# Building a minibinder around a toxin's arginine

An arginine projects from a strand of our target, a type II toxin-antitoxin system RelE/ParE family toxin from Actinomycetes. Arginine offers a partner two kinds of chemistry: a charged tip that donates hydrogen bonds, and a hydrocarbon stem to lean against.

Target sequence: MSPDWHWEYDPDHDHVAGGLPAHVVAEVERLAGQLVELANTGIDVSDLGNGPRPGGLRRMDAAGGWFYFLVAPRAPLIIVVRIVPPFDAL

Starting minibinder, 66 residues: HRDPYYDLFNKALTQVERLYVQGKIEEAKELLEIYIKIFKEKAKDFDGYKKYAKYLEDAYDMLFNQ

That arginine is the target's R82. The binder's first helix runs past it toward W66 and F87, the binder's opening loop lies beside target H15, and its third helix covers the area around target L57.

Each trial makes one change to the reference, meaning the best design so far. All structures and outcomes here are computed predictions, and none has been tested by experiment.

## The opening loop and first helix

Trial 1 makes the change R2S in the binder's opening loop, where R2 rests against target H15. The variant is inferior by the score. Serine hardly reaches the histidine, which suggests that arginine's length is useful here.

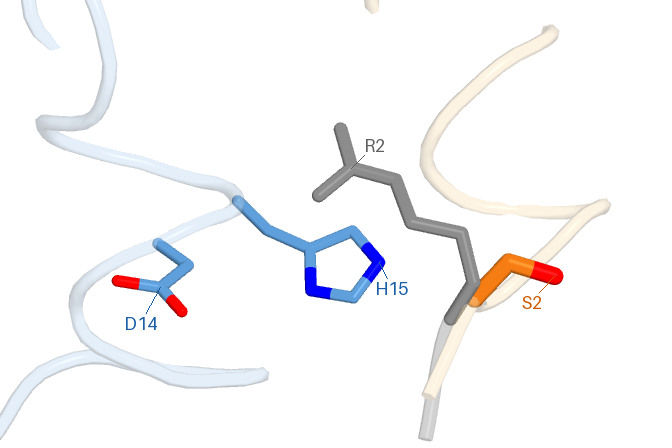
R2S beside target D14 and H15, with the old side chain in gray, the new one in orange and target residues in blue. In every panel, a dashed line is a polar contact in that particular model; the text follows the consensus of the predictions, so the two can differ.

Trial 2 replaces the same H15-facing arginine with alanine, R2A. By the score, this too is inferior. Alanine only grazes H15, and binder E17 stops packing against target Y68. Polar or not, a short side chain seems to leave the histidine uncovered.

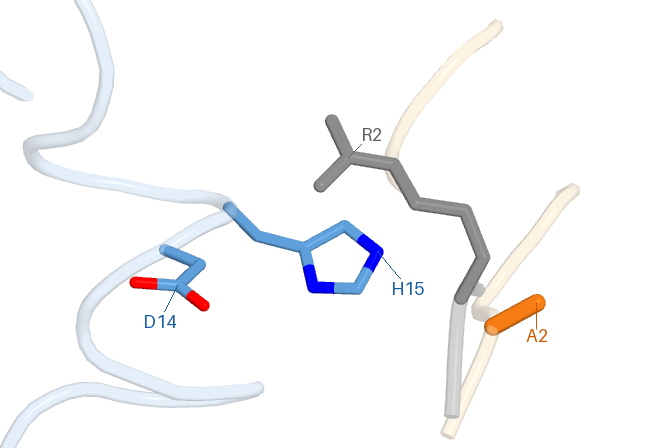
R2A beside target D14 and H15.

Trial 3 moves to the first helix with L13M, where leucine lies against target Y68 and R82. The result is superior by the score and becomes the reference. Methionine touches the same two residues, so the contacts alone do not explain the gain, though its flexible chain may settle more easily between them.

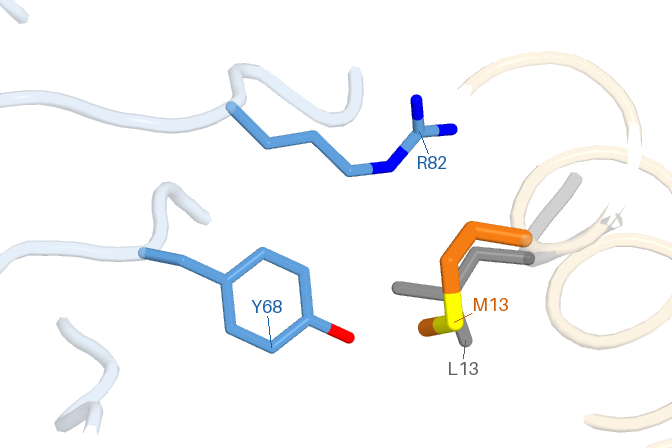
L13M with target Y68 and R82.

## The edges of the interface

Trial 4 tests L63I near the end of the third helix, where leucine only brushes target R59 and Y68. Isoleucine proves inferior by the score. Its own contacts are just as faint, but the first helix shifts. Binder M13, R18 and V21 lose their packing against target Y68, F87 and W66 respectively, while binder Y6 gains packing against V81. Leucine may help position the helices.

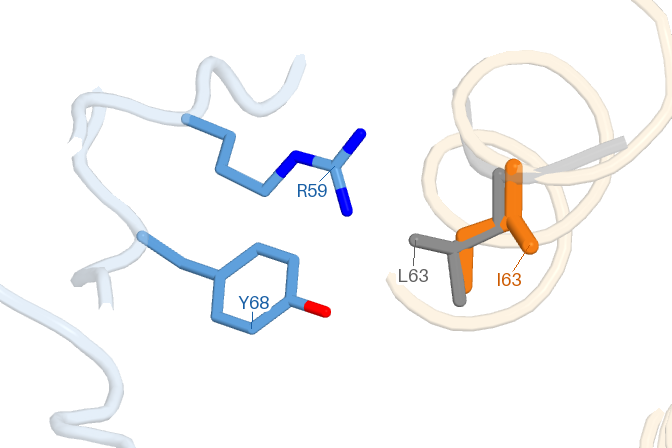
L63I near target R59 and Y68.

In trial 5, L63G removes that side chain and its light touch on R59 and Y68. The score rates this far inferior. Glycine makes no lasting target contact, and binder R18 and V21 again lose F87 and W66, despite new third-helix contacts with target G51 and P52. Glycine tends to destabilize helices, which fits a structural role for L63.

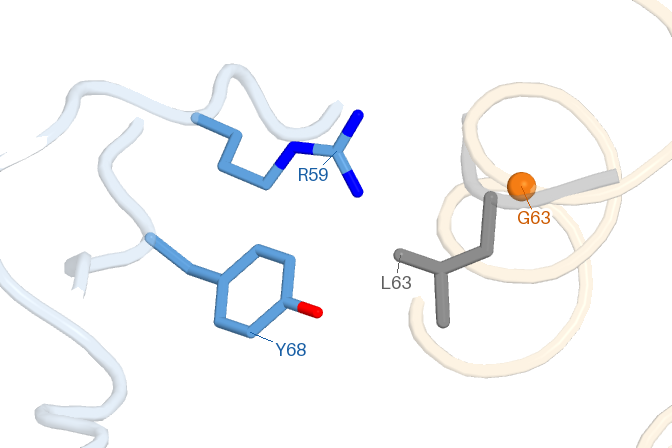
L63G near target R59 and Y68.

Trial 6 returns to the binder arginine that covers target H15 and reverses its charge, R2E. This variant is far inferior by the score. Glutamate finds no stable partner, and neighboring binder D3 loses both its packing and its backbone hydrogen bond with H15. Repulsion from the target's nearby D12 and D14 may add to the cost of removing arginine.

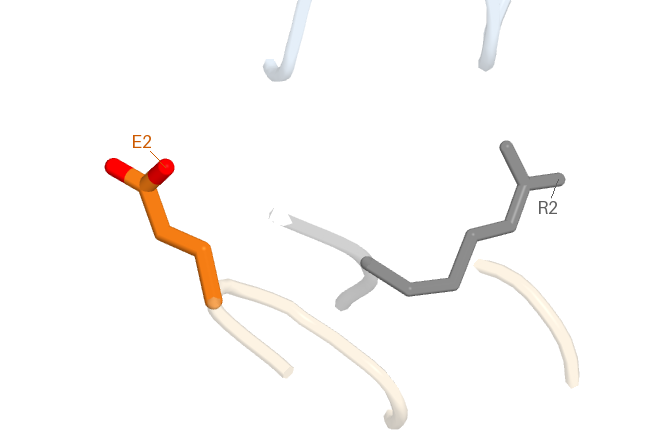
R2E with the old binder overlaid on the new pose and no target residue close enough to draw.

## Packing against the strands and loops

Trial 7 introduces M62I in the third helix, where methionine spans target P52, L57, R58, R59 and Y68. Isoleucine is superior by the score, so the reference now carries L13M and M62I. It keeps all those partners except P52, while binder M13 slips off Y68. With no contacts added, one possible explanation is that a compact, less flexible side chain gives up less freedom on binding.

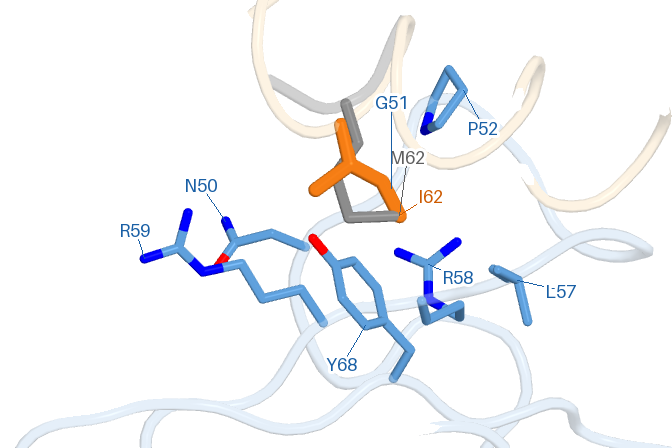
M62I among target P52, L57, R58, R59 and Y68.

Trial 8 is Y6M. This first-helix tyrosine nestles against target P11, H15 and V16 and hydrogen bonds to the backbone of V81. By the score, methionine is far inferior. It retains only P11 and H15, and binder D3 loses its hold on both. A broad aromatic ring may be what supports this corner and the adjoining binder loop.

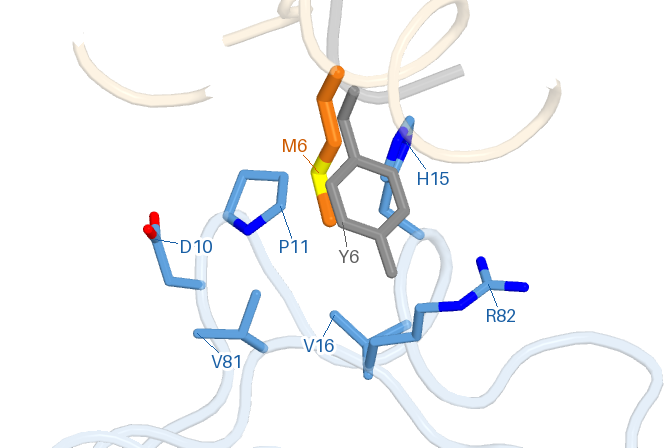
Y6M with target P11, H15, V16 and V81.

Trial 9 makes the change A59Y at a third-helix alanine that just reaches target Y68. The outcome is far inferior by the score. No reliable binding arrangement emerges, so new contacts cannot be read. Tyrosine probably needs more room than this position offers.

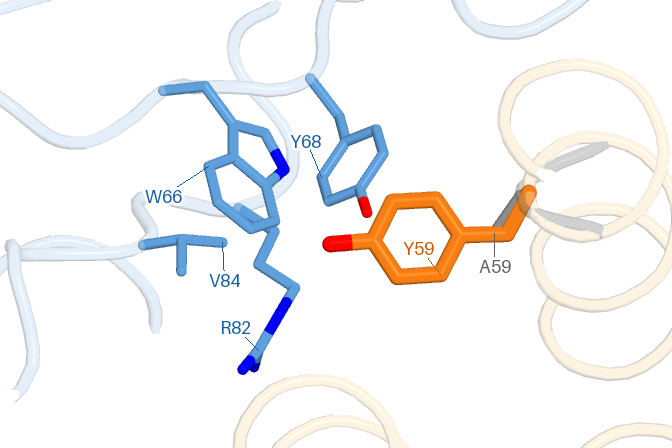
A59Y overlaid on the earlier design's pose, near target W66, Y68, R82 and V84.

Trial 10 tries I62W, replacing the isoleucine that sits against target L57, R58, R59 and Y68. Tryptophan comes out far inferior by the score. It keeps R59, touches N50 and P52, and hydrogen bonds to the N50 backbone, but leaves L57, R58 and Y68. The ring appears too bulky for the space that methionine and isoleucine occupy.

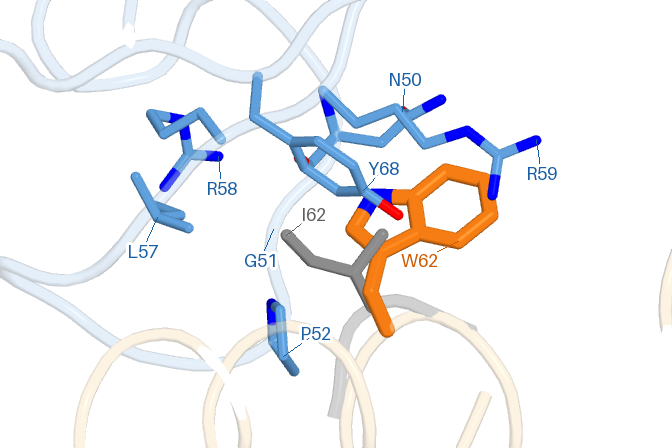
I62W among target N50, P52, L57, R58, R59 and Y68.

## Hydrogen bonds across the interface

Trial 11 puts E17V in the first helix. The glutamate forms a salt bridge with target R82, hydrogen bonds to Y68, and lies against W66, V84 and F87. Valine is far inferior by the score, and the binder can no longer be placed with confidence. Although the surroundings are largely hydrophobic, the site seems to need glutamate's reach and charged tip.

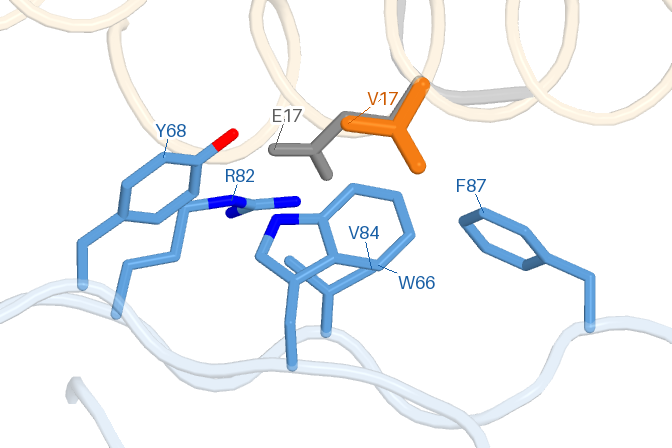
E17V overlaid on the earlier design's pose, with target W66, Y68, R82, V84 and F87.

Trial 12 tests D58N in the third helix, where aspartate contacts target G56 and L57 and hydrogen bonds to the L57 backbone. The score marks the variant as far inferior. The binder adopts a different pose, with N58 bonding to the backbone of target P85. Since the two side chains are similar in size, the carboxylate probably helps hold this helix in place.

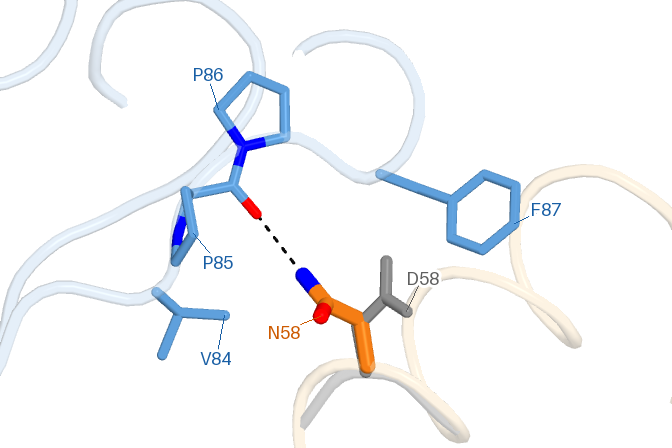
D58N with the old binder overlaid on the new pose, near target V84, P85, P86 and F87.

Trial 13, Y6W, revisits the tyrosine that meets target P11, H15, V16 and the V81 backbone. It is about level with the reference by the score, and tyrosine stays. Like methionine, tryptophan keeps only P11 and H15, but this time binder D3 holds its contacts. That suggests the ring matters more than the hydrogen bond, although shifts elsewhere, including a new salt bridge from binder D61 to target R53, may compensate.

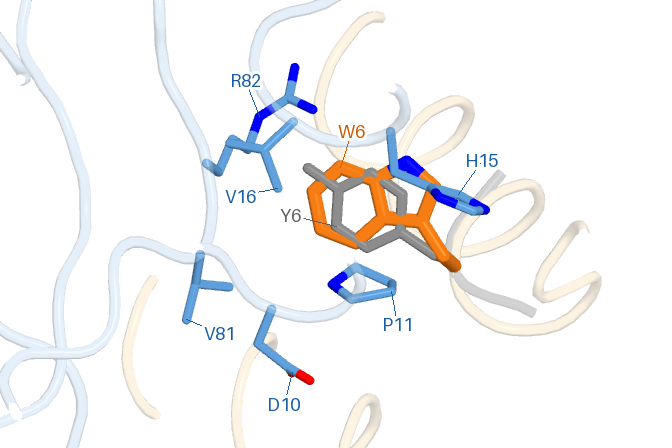
Y6W with target P11, H15, V16 and V81.

## The periphery and the helix facing R82

Trial 14 alters the binder's first residue, H1S, where histidine skims target D12 and H15. The score is essentially unchanged, and the reference stands. Serine skims the same pair, so this loose end probably contributes little.

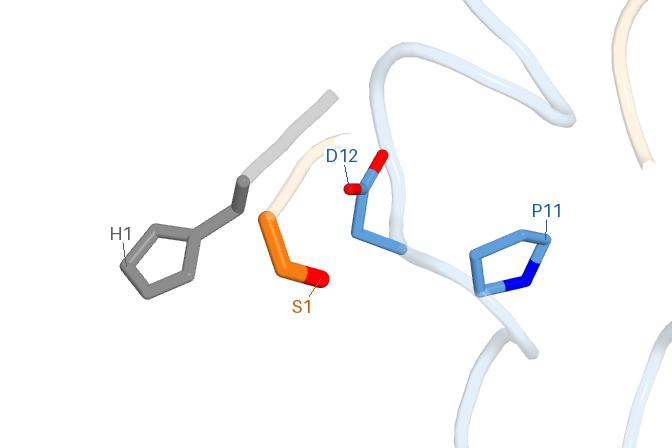
H1S near target P11 and D12.

Trial 15 makes the change I34K in the second helix, at a position with no persistent target contact. Lysine is superior by the score and joins the reference. It also stays clear of the target, and binder N10 loses a backbone hydrogen bond with R82, so the contacts do not account for the gain. Lysine may simply suit the binder's own surface better.

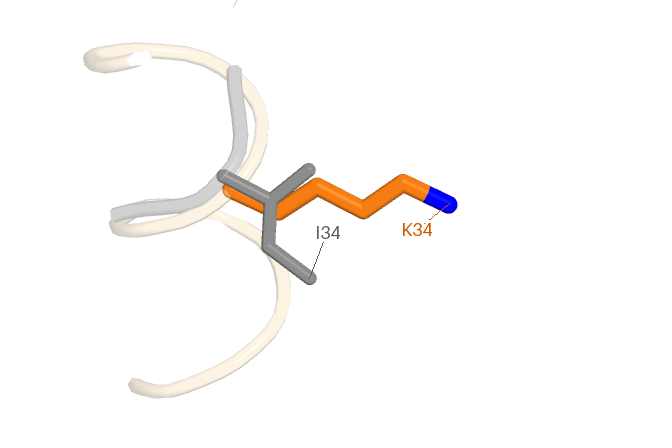
I34K, with no target residue close enough to draw.

Trial 16 restores leucine with M13L, at a point where methionine touches only target R82. The two are roughly tied by the score, so M13 remains. Leucine contacts both Y68 and R82. Methionine's earlier advantage apparently depends on the rest of the design.

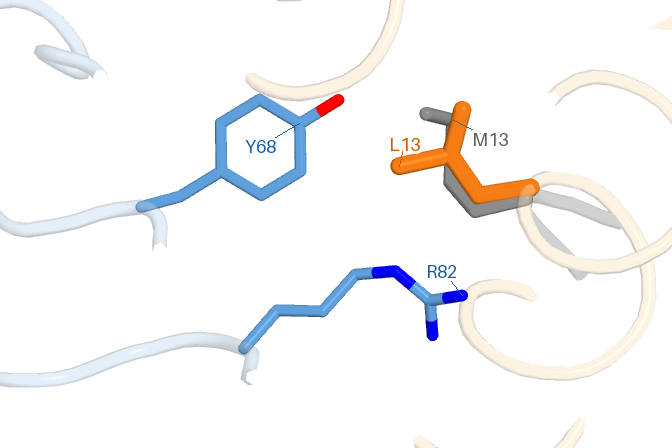
M13L with target Y68 and R82.

Trial 17 applies E17Q to the glutamate that pairs with target R82, bonds to Y68 and rests on W66, V84 and F87. By the score it is far inferior, and no dependable pose is found. Glutamine has nearly the same shape and can still form hydrogen bonds. Together with E17V, this points to the negative charge as the likely requirement.

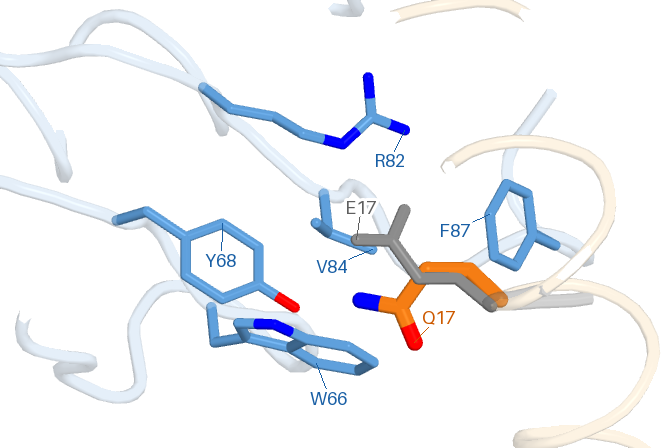
E17Q overlaid on the earlier design's pose, with target W66, Y68, R82, V84 and F87.

Trial 18 introduces Q15E at a first-helix glutamine with no regular partner on the target. The variant is on a par with the reference by the score and is not carried forward. Glutamate finds no partner either, suggesting that an added charge does little without one.

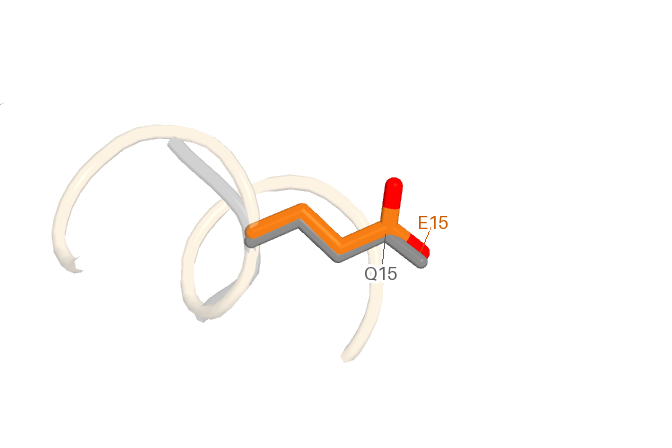
Q15E, with no target residue close enough to draw.

## The whole interface

The best design is the reference from trial 15, carrying L13M, M62I and I34K. It is far superior to the start by the score, and its interface is predicted with confidence.

Final sequence: HRDPYYDLFNKAMTQVERLYVQGKIEEAKELLEKYIKIFKEKAKDFDGYKKYAKYLEDAYDILFNQ

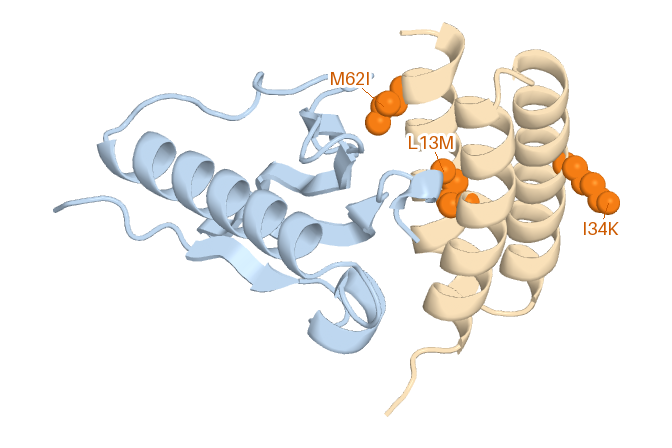
The final complex, with the target in pale blue, the binder in pale orange and side chains that differ from the start as orange spheres.

The predictions favor a binder with two precisely placed acids. Glutamate at 17 meets target R82 and Y68, and aspartate at 58 meets the L57 backbone and, in the final model, R53. Neither tolerates its neutral amide. Binder N10 and T14 also hydrogen bond to R82, while V21 covers W66 and F87 and Y55 covers L57, L70 and V81, though no trial tests those four positions.

Around these contacts, the predictions favor an aromatic ring at binder position 6, arginine at 2 against target H15, methionine or leucine at 13, and a compact isoleucine at 62. Leucine at 63 and lysine at 34 are preferred despite little or no target contact. The choices to avoid, on this computed evidence, are short or acidic residues at 2, bulky rings at 59 or 62, glycine or isoleucine at 63, and loss of the negative charge at 17 or 58.